The target is a bacterial cupin type-2 domain-containing protein.

Target sequence: MKIVKIDDKKAVEMSDPLFTGGKVHLQSLVGKDDTDQVGAAMVNFSAGARCKLHTHDYPQVLYVTRGKGVVATEKERHEVTPGTLIFIPAKEPHWHGATGKEAFSHLSVIRPGVMQIVE

Starting binder sequence: SEEERERELREVRAKLDELYRLLSTLERYLAEAKKEGDEEAVEKYSRQVKETFEEIFLYSARKAELNDGVSIEEYADLLAMAQ

All structures and binding effects described here were predicted by computation, and none was measured in a laboratory.

## Variant 1: L23V+A82G

The L23V+A82G variant, built from the starting design, was predicted to be neither a stronger nor a weaker binder. In helix 1, Val23 lost the leucine's faint contact with target Pro17. In helix 3, Ala82 had rested against target Phe19 and Leu26, which glycine only grazed. Neither contact seemed essential, and the starting design remained the running best.

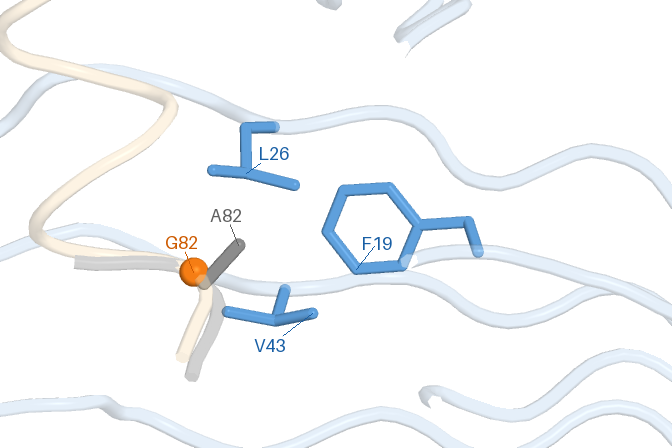
A82G is shown with the old side chain in gray, the new residue in orange, and target Phe19, Leu26 and Val43 in blue. The close-ups each come from a single predicted structure, whose polar contacts are dashed; some don't hold up in repeat predictions, and the text doesn't count them.

## Variant 2: Y75S

After Y75S, the binder was expected to hold the target about as tightly as the running best did. Tyr75, in helix 3, had lain against target Met14 and hydrogen-bonded to the backbone of target Ser15. Serine kept only the Met14 contact, suggesting that the bond was dispensable. Tyrosine was retained.

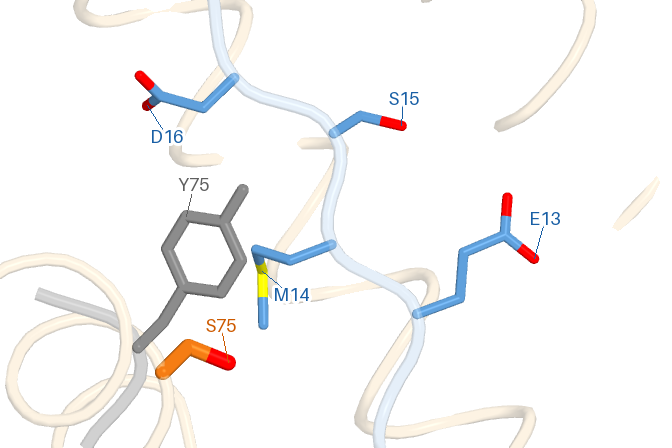
Y75S is shown beside target Glu13, Met14, Ser15 and Asp16.

## Variant 3: Y75I

Y75I weakened predicted binding and was dropped. The binder could not be placed reliably on the target, so no contacts explained the loss. Since serine had been tolerated, isoleucine's branched shape was a likelier cause than the missing ring.

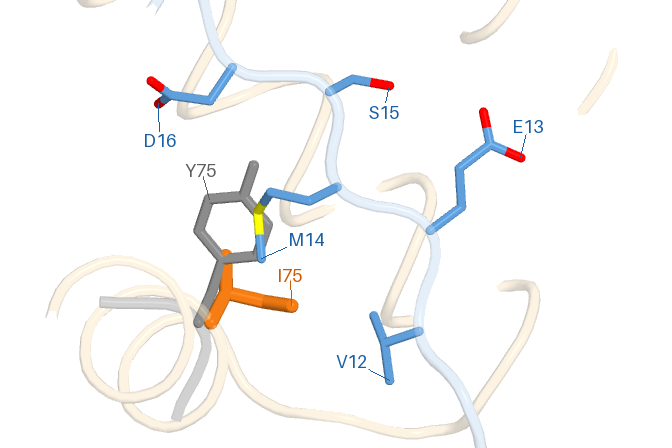
Y75I is shown along the target stretch from Val12 to Asp16.

## Variant 4: Y75R

The Y75R variant was modelled as a far weaker binder than the running best and was discarded. Again, no trustworthy bound arrangement emerged. A long, charged side chain may have suited the surface around target Met14 much less than tyrosine or a small, neutral serine.

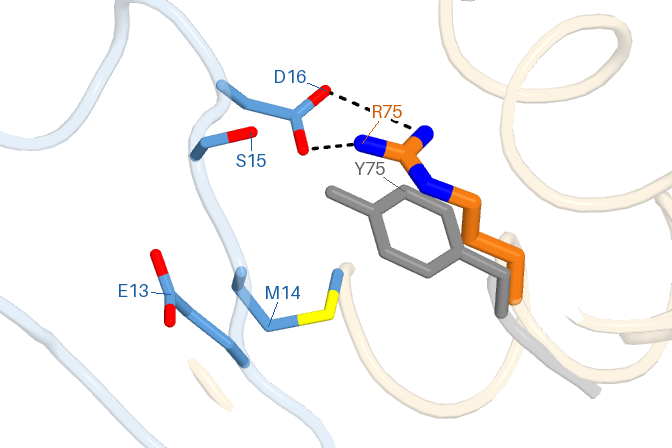
Y75R appears with target Glu13, Met14, Ser15 and Asp16.

## Variant 5: F53K+N67E

After F53K+N67E, the binder was predicted to grip the target more tightly, and it became the running best. In helix 2, Phe53 had leaned on target Pro17 and Ile117, whereas lysine only skimmed target Pro17 and Glu119. Glu67 gave up a backbone hydrogen bond to target Lys10 and sat near the like charge of target Glu13.

Elsewhere, binder Tyr20 gained a hydrogen bond to target Ser15. Attraction between Lys53 and target Glu119 may have helped, but the contacts did not clearly explain the gain, and neither substitution was tested alone.

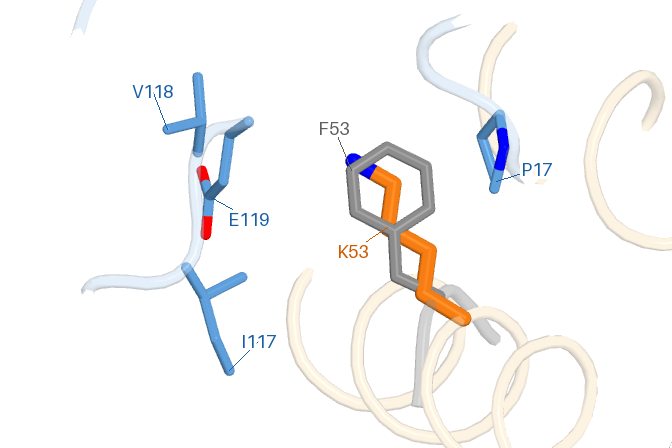
F53K is shown near target Pro17, Ile117, Val118 and Glu119.

## Variant 6: E73D

E73D left computed binding essentially unchanged and was not kept. Glu73, in helix 3, had no lasting target partner, and the shorter aspartate, carrying the same charge, merely brushed target Lys32.

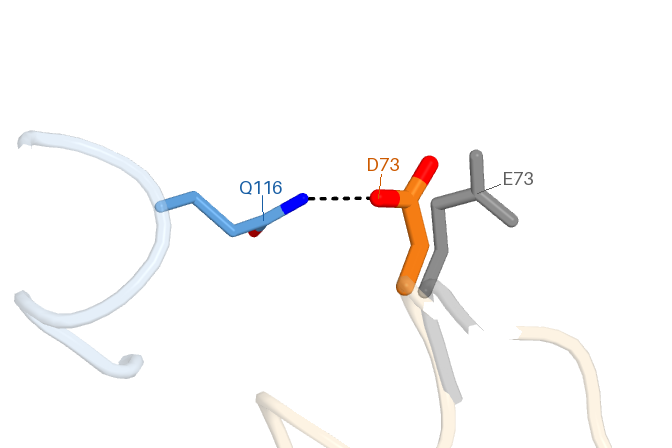
E73D is shown with target Gln116.

## Variant 7: Y20F+A80M

The Y20F+A80M variant was predicted to be the stronger binder and replaced the running best. In helix 1, Phe20 lost the tyrosine's hydrogen bonds but lay against target Ser15, Asp16 and Pro17. In helix 3, Met80 kept the alanine's backbone hydrogen bond to target Tyr58 and added side-chain contact with target Tyr58, Ile110, Pro112 and Met115. Covering this largely nonpolar patch plausibly helped, although the two substitutions' effects could not be separated.

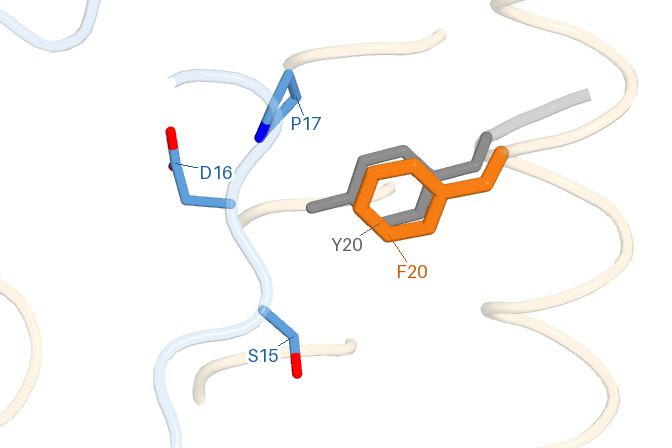
Y20F is shown beside target Ser15, Asp16 and Pro17.

## Variant 8: A76M+M80Y

After A76M+M80Y, the modelled hold on the target was looser than that of the running best, and the pair was dropped. Binder position 76 did not engage the target with either residue. Tyr80 preserved the backbone bond to target Tyr58 but lost the methionine's packing, suggesting that a rigid ring fitted this patch less well than a flexible chain.

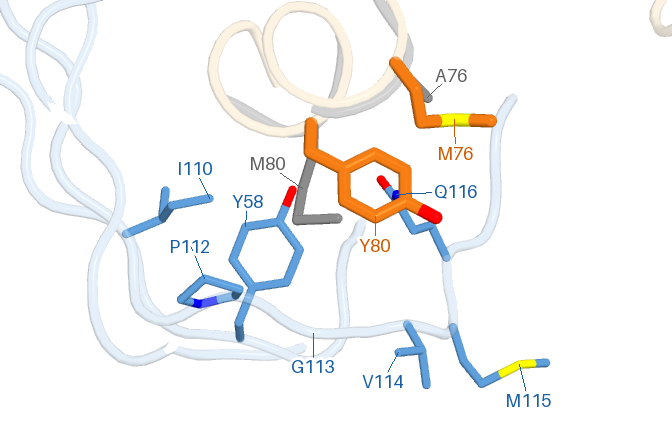
A76M+M80Y is shown with target residues including Tyr58, Ile110, Pro112 and Met115.

## Variant 9: L79M+M81Q

L79M+M81Q made little difference to predicted binding and was not adopted. In helix 3, Met79 kept the leucine's contacts with target Met14 and Asp16 and added Phe19. Met81 had covered target Gly39, Ala40, Ala41 and Ile110, whereas glutamine shifted to hydrogen-bond with target Ser28 and the Leu29 backbone. Binder Met80 also lost its bond to target Tyr58, so gains and losses may have cancelled.

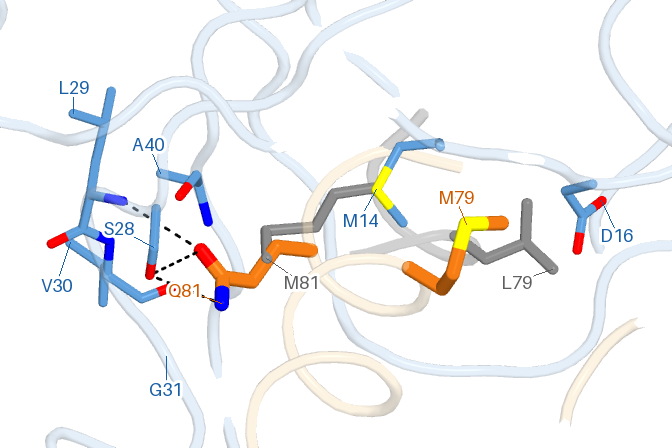
L79M+M81Q is shown with target residues including Met14, Asp16, Ser28, Leu29 and Ala40.

## Variant 10: L79F

The L79F variant was computed to bind neither more strongly nor more weakly, so leucine stayed. Phe79 still met target Met14 and Asp16 and extended to Leu18 and Val118. However, binder Ile56 left target Pro17 and binder Leu78 left target Met14, perhaps offsetting the ring's wider reach.

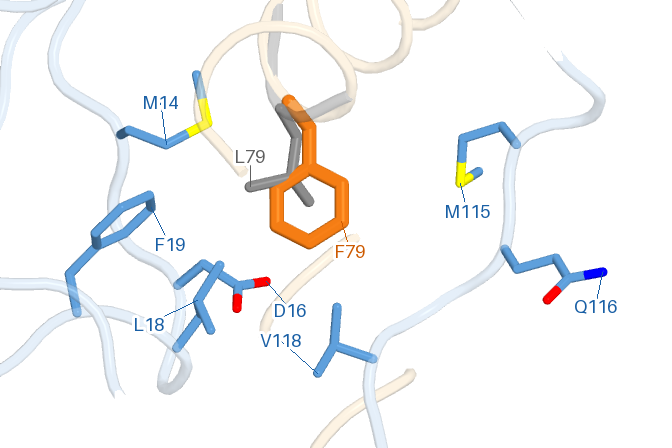
L79F appears among target residues including Met14, Asp16, Leu18 and Val118.

## Variant 11: L78M

After L78M, the binder was expected to hold on more tightly, making it the new running best. Met78, in helix 3, touched the same target residues as leucine had: Val12, Met14, Leu26 and Ser28. Binder Val70 and Ala82 lost some packing, so the contacts alone did not explain the gain. The unbranched chain may have conformed better to this mostly hydrophobic surface.

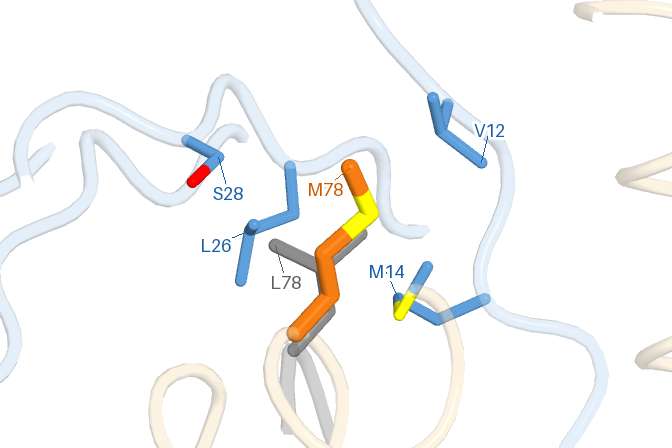
L78M is shown with target Val12, Met14, Leu26 and Ser28.

## Variant 12: S60A

S60A strengthened predicted binding and was carried forward. In helix 2, Ala60 stayed against target Ser15 without the serine's hydrogen bond to its backbone. Alanine favors helices and has no hydroxyl to strip of water, which may have outweighed the lost bond.

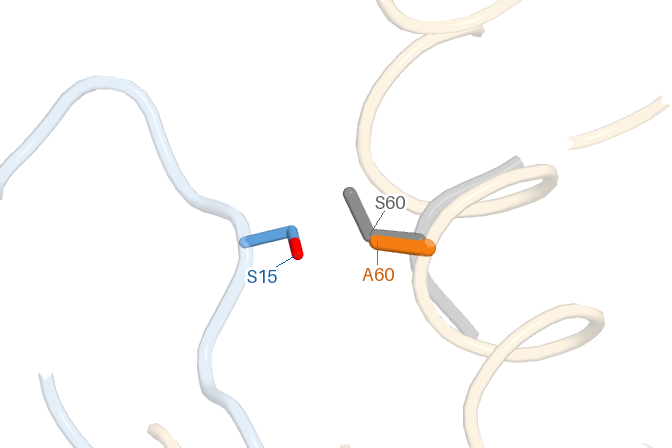
S60A is shown next to target Ser15.

## Variant 13: D68L+M78K

The D68L+M78K variant was modelled as the weaker binder and was set aside. At the end of helix 2, Leu68 kept contact with target Val12 but lost target Lys10, a natural partner for aspartate. Lys78 hydrogen-bonded to target Ser28 but brought a charge among target Val12, Met14 and Leu26, where methionine had been neutral. Either change could have been costly.

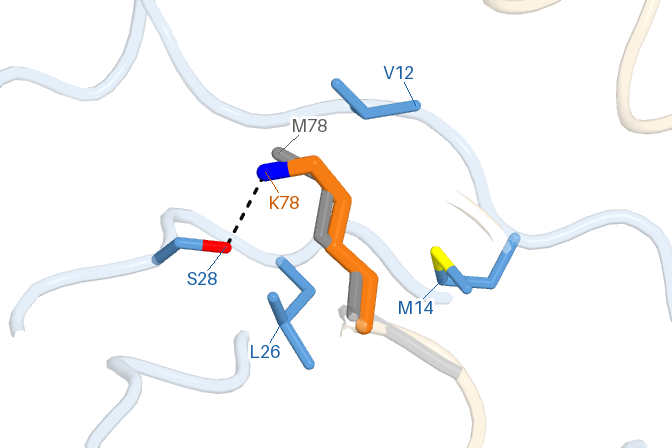
M78K appears among target Val12, Met14, Leu26 and Ser28.

## Variant 14: E74L+A82L

After E74L+A82L, the binder was predicted to hold the target more loosely, and neither substitution was kept. In helix 3, Leu74 removed a like charge near target Asp33. Leu82 pressed against target Met14, Phe19, Leu26 and Val43, which alanine had scarcely reached. Yet binder Met80 and Met81 both lost target Ile110, and Met80 also lost target Pro112, suggesting that the added bulk displaced them.

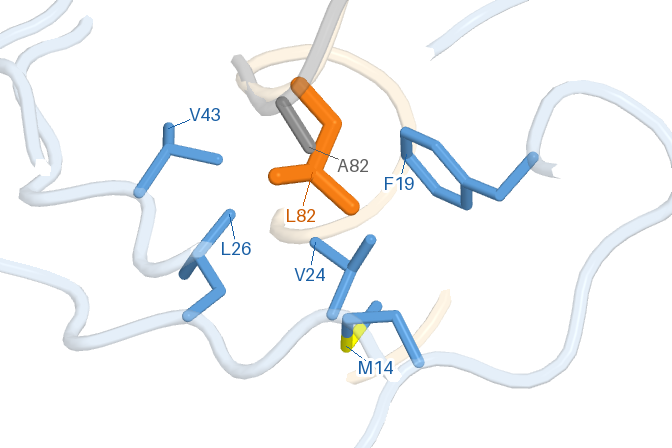
A82L is shown with target Met14, Phe19, Val24, Leu26 and Val43.

## Variant 15: K35A

K35A left modelled binding about the same and was not carried forward. Neither lysine nor alanine at this helix 1 position made persistent contact with the target.

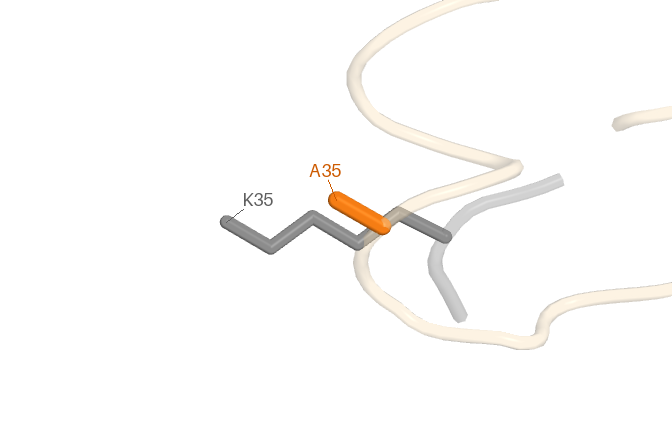
K35A is shown with no target residue near enough to draw.

## Variant 16: D77L

The D77L variant was predicted to be no stronger or weaker than the running best, which stayed in place. Asp77, in helix 3, had touched target Lys32 and hydrogen-bonded to its backbone. Leucine gave up that bond and nestled against target Gly31, Lys32 and Pro112, apparently an even trade.

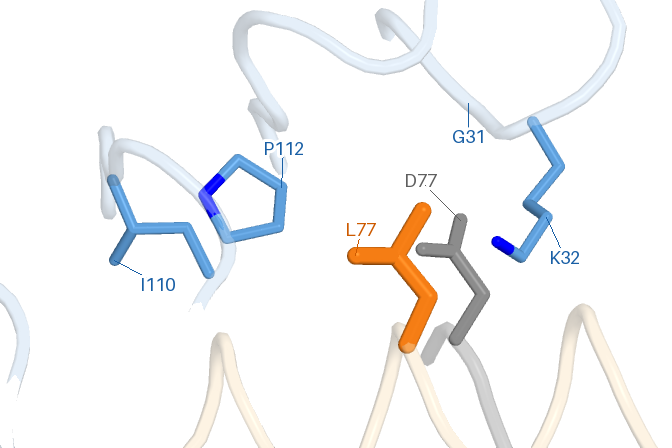
D77L is shown near target Gly31, Lys32, Ile110 and Pro112.

## The final design

The overall best was variant 12, carrying Y20F+F53K+S60A+N67E+L78M+A80M. It was predicted to bind far better than the starting design, with a confidently modelled interface.

Final binder sequence: SEEERERELREVRAKLDELFRLLSTLERYLAEAKKEGDEEAVEKYSRQVKETKEEIFLYAARKAELEDGVSIEEYADMLMMAQ

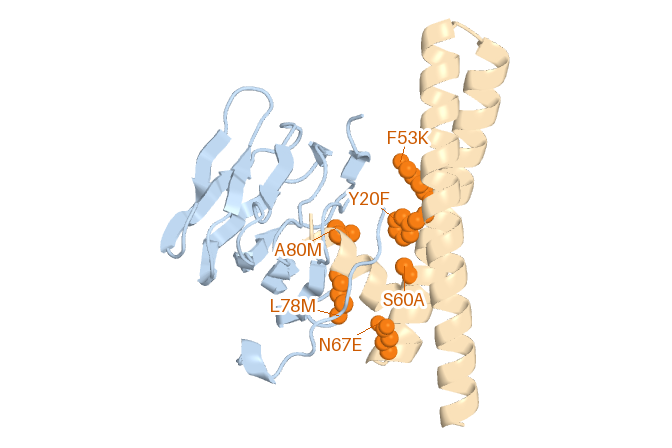
The final complex is shown with the target in pale blue, the binder in pale orange, and side chains that differ from the start as orange spheres.

## What this target wants

The predictions favored flexible, nonpolar side chains on binder helix 3: Met78 against target Val12, Met14 and Leu26, and Met80 against target Tyr58, Ile110 and Pro112. Binder Tyr75 and Leu79 flanked target Met14, while Met81 covered the target strand around Ala40. Positions 77, 79 and 81 accepted alternatives without gain. Binder Gln83, never varied, hydrogen-bonded to target Tyr58 and, through its backbone, to target His54 and His96.

Along the target loop from Ser15 to Pro17, the favored design used aromatic Phe20 and small Ala60, with binder Lys63 forming a salt bridge to target Glu13. Only L78M and S60A improved predicted binding as single substitutions, while the other retained changes came in pairs.

The predictions argued against isoleucine and especially arginine at binder position 75. Less certainly, because each had a partner substitution, they disfavored leucine at 68 or 74, lysine at 78, tyrosine at 80 and leucine at 82. Overall, side-chain fit appeared to matter more than added bulk or extra hydrogen bonds.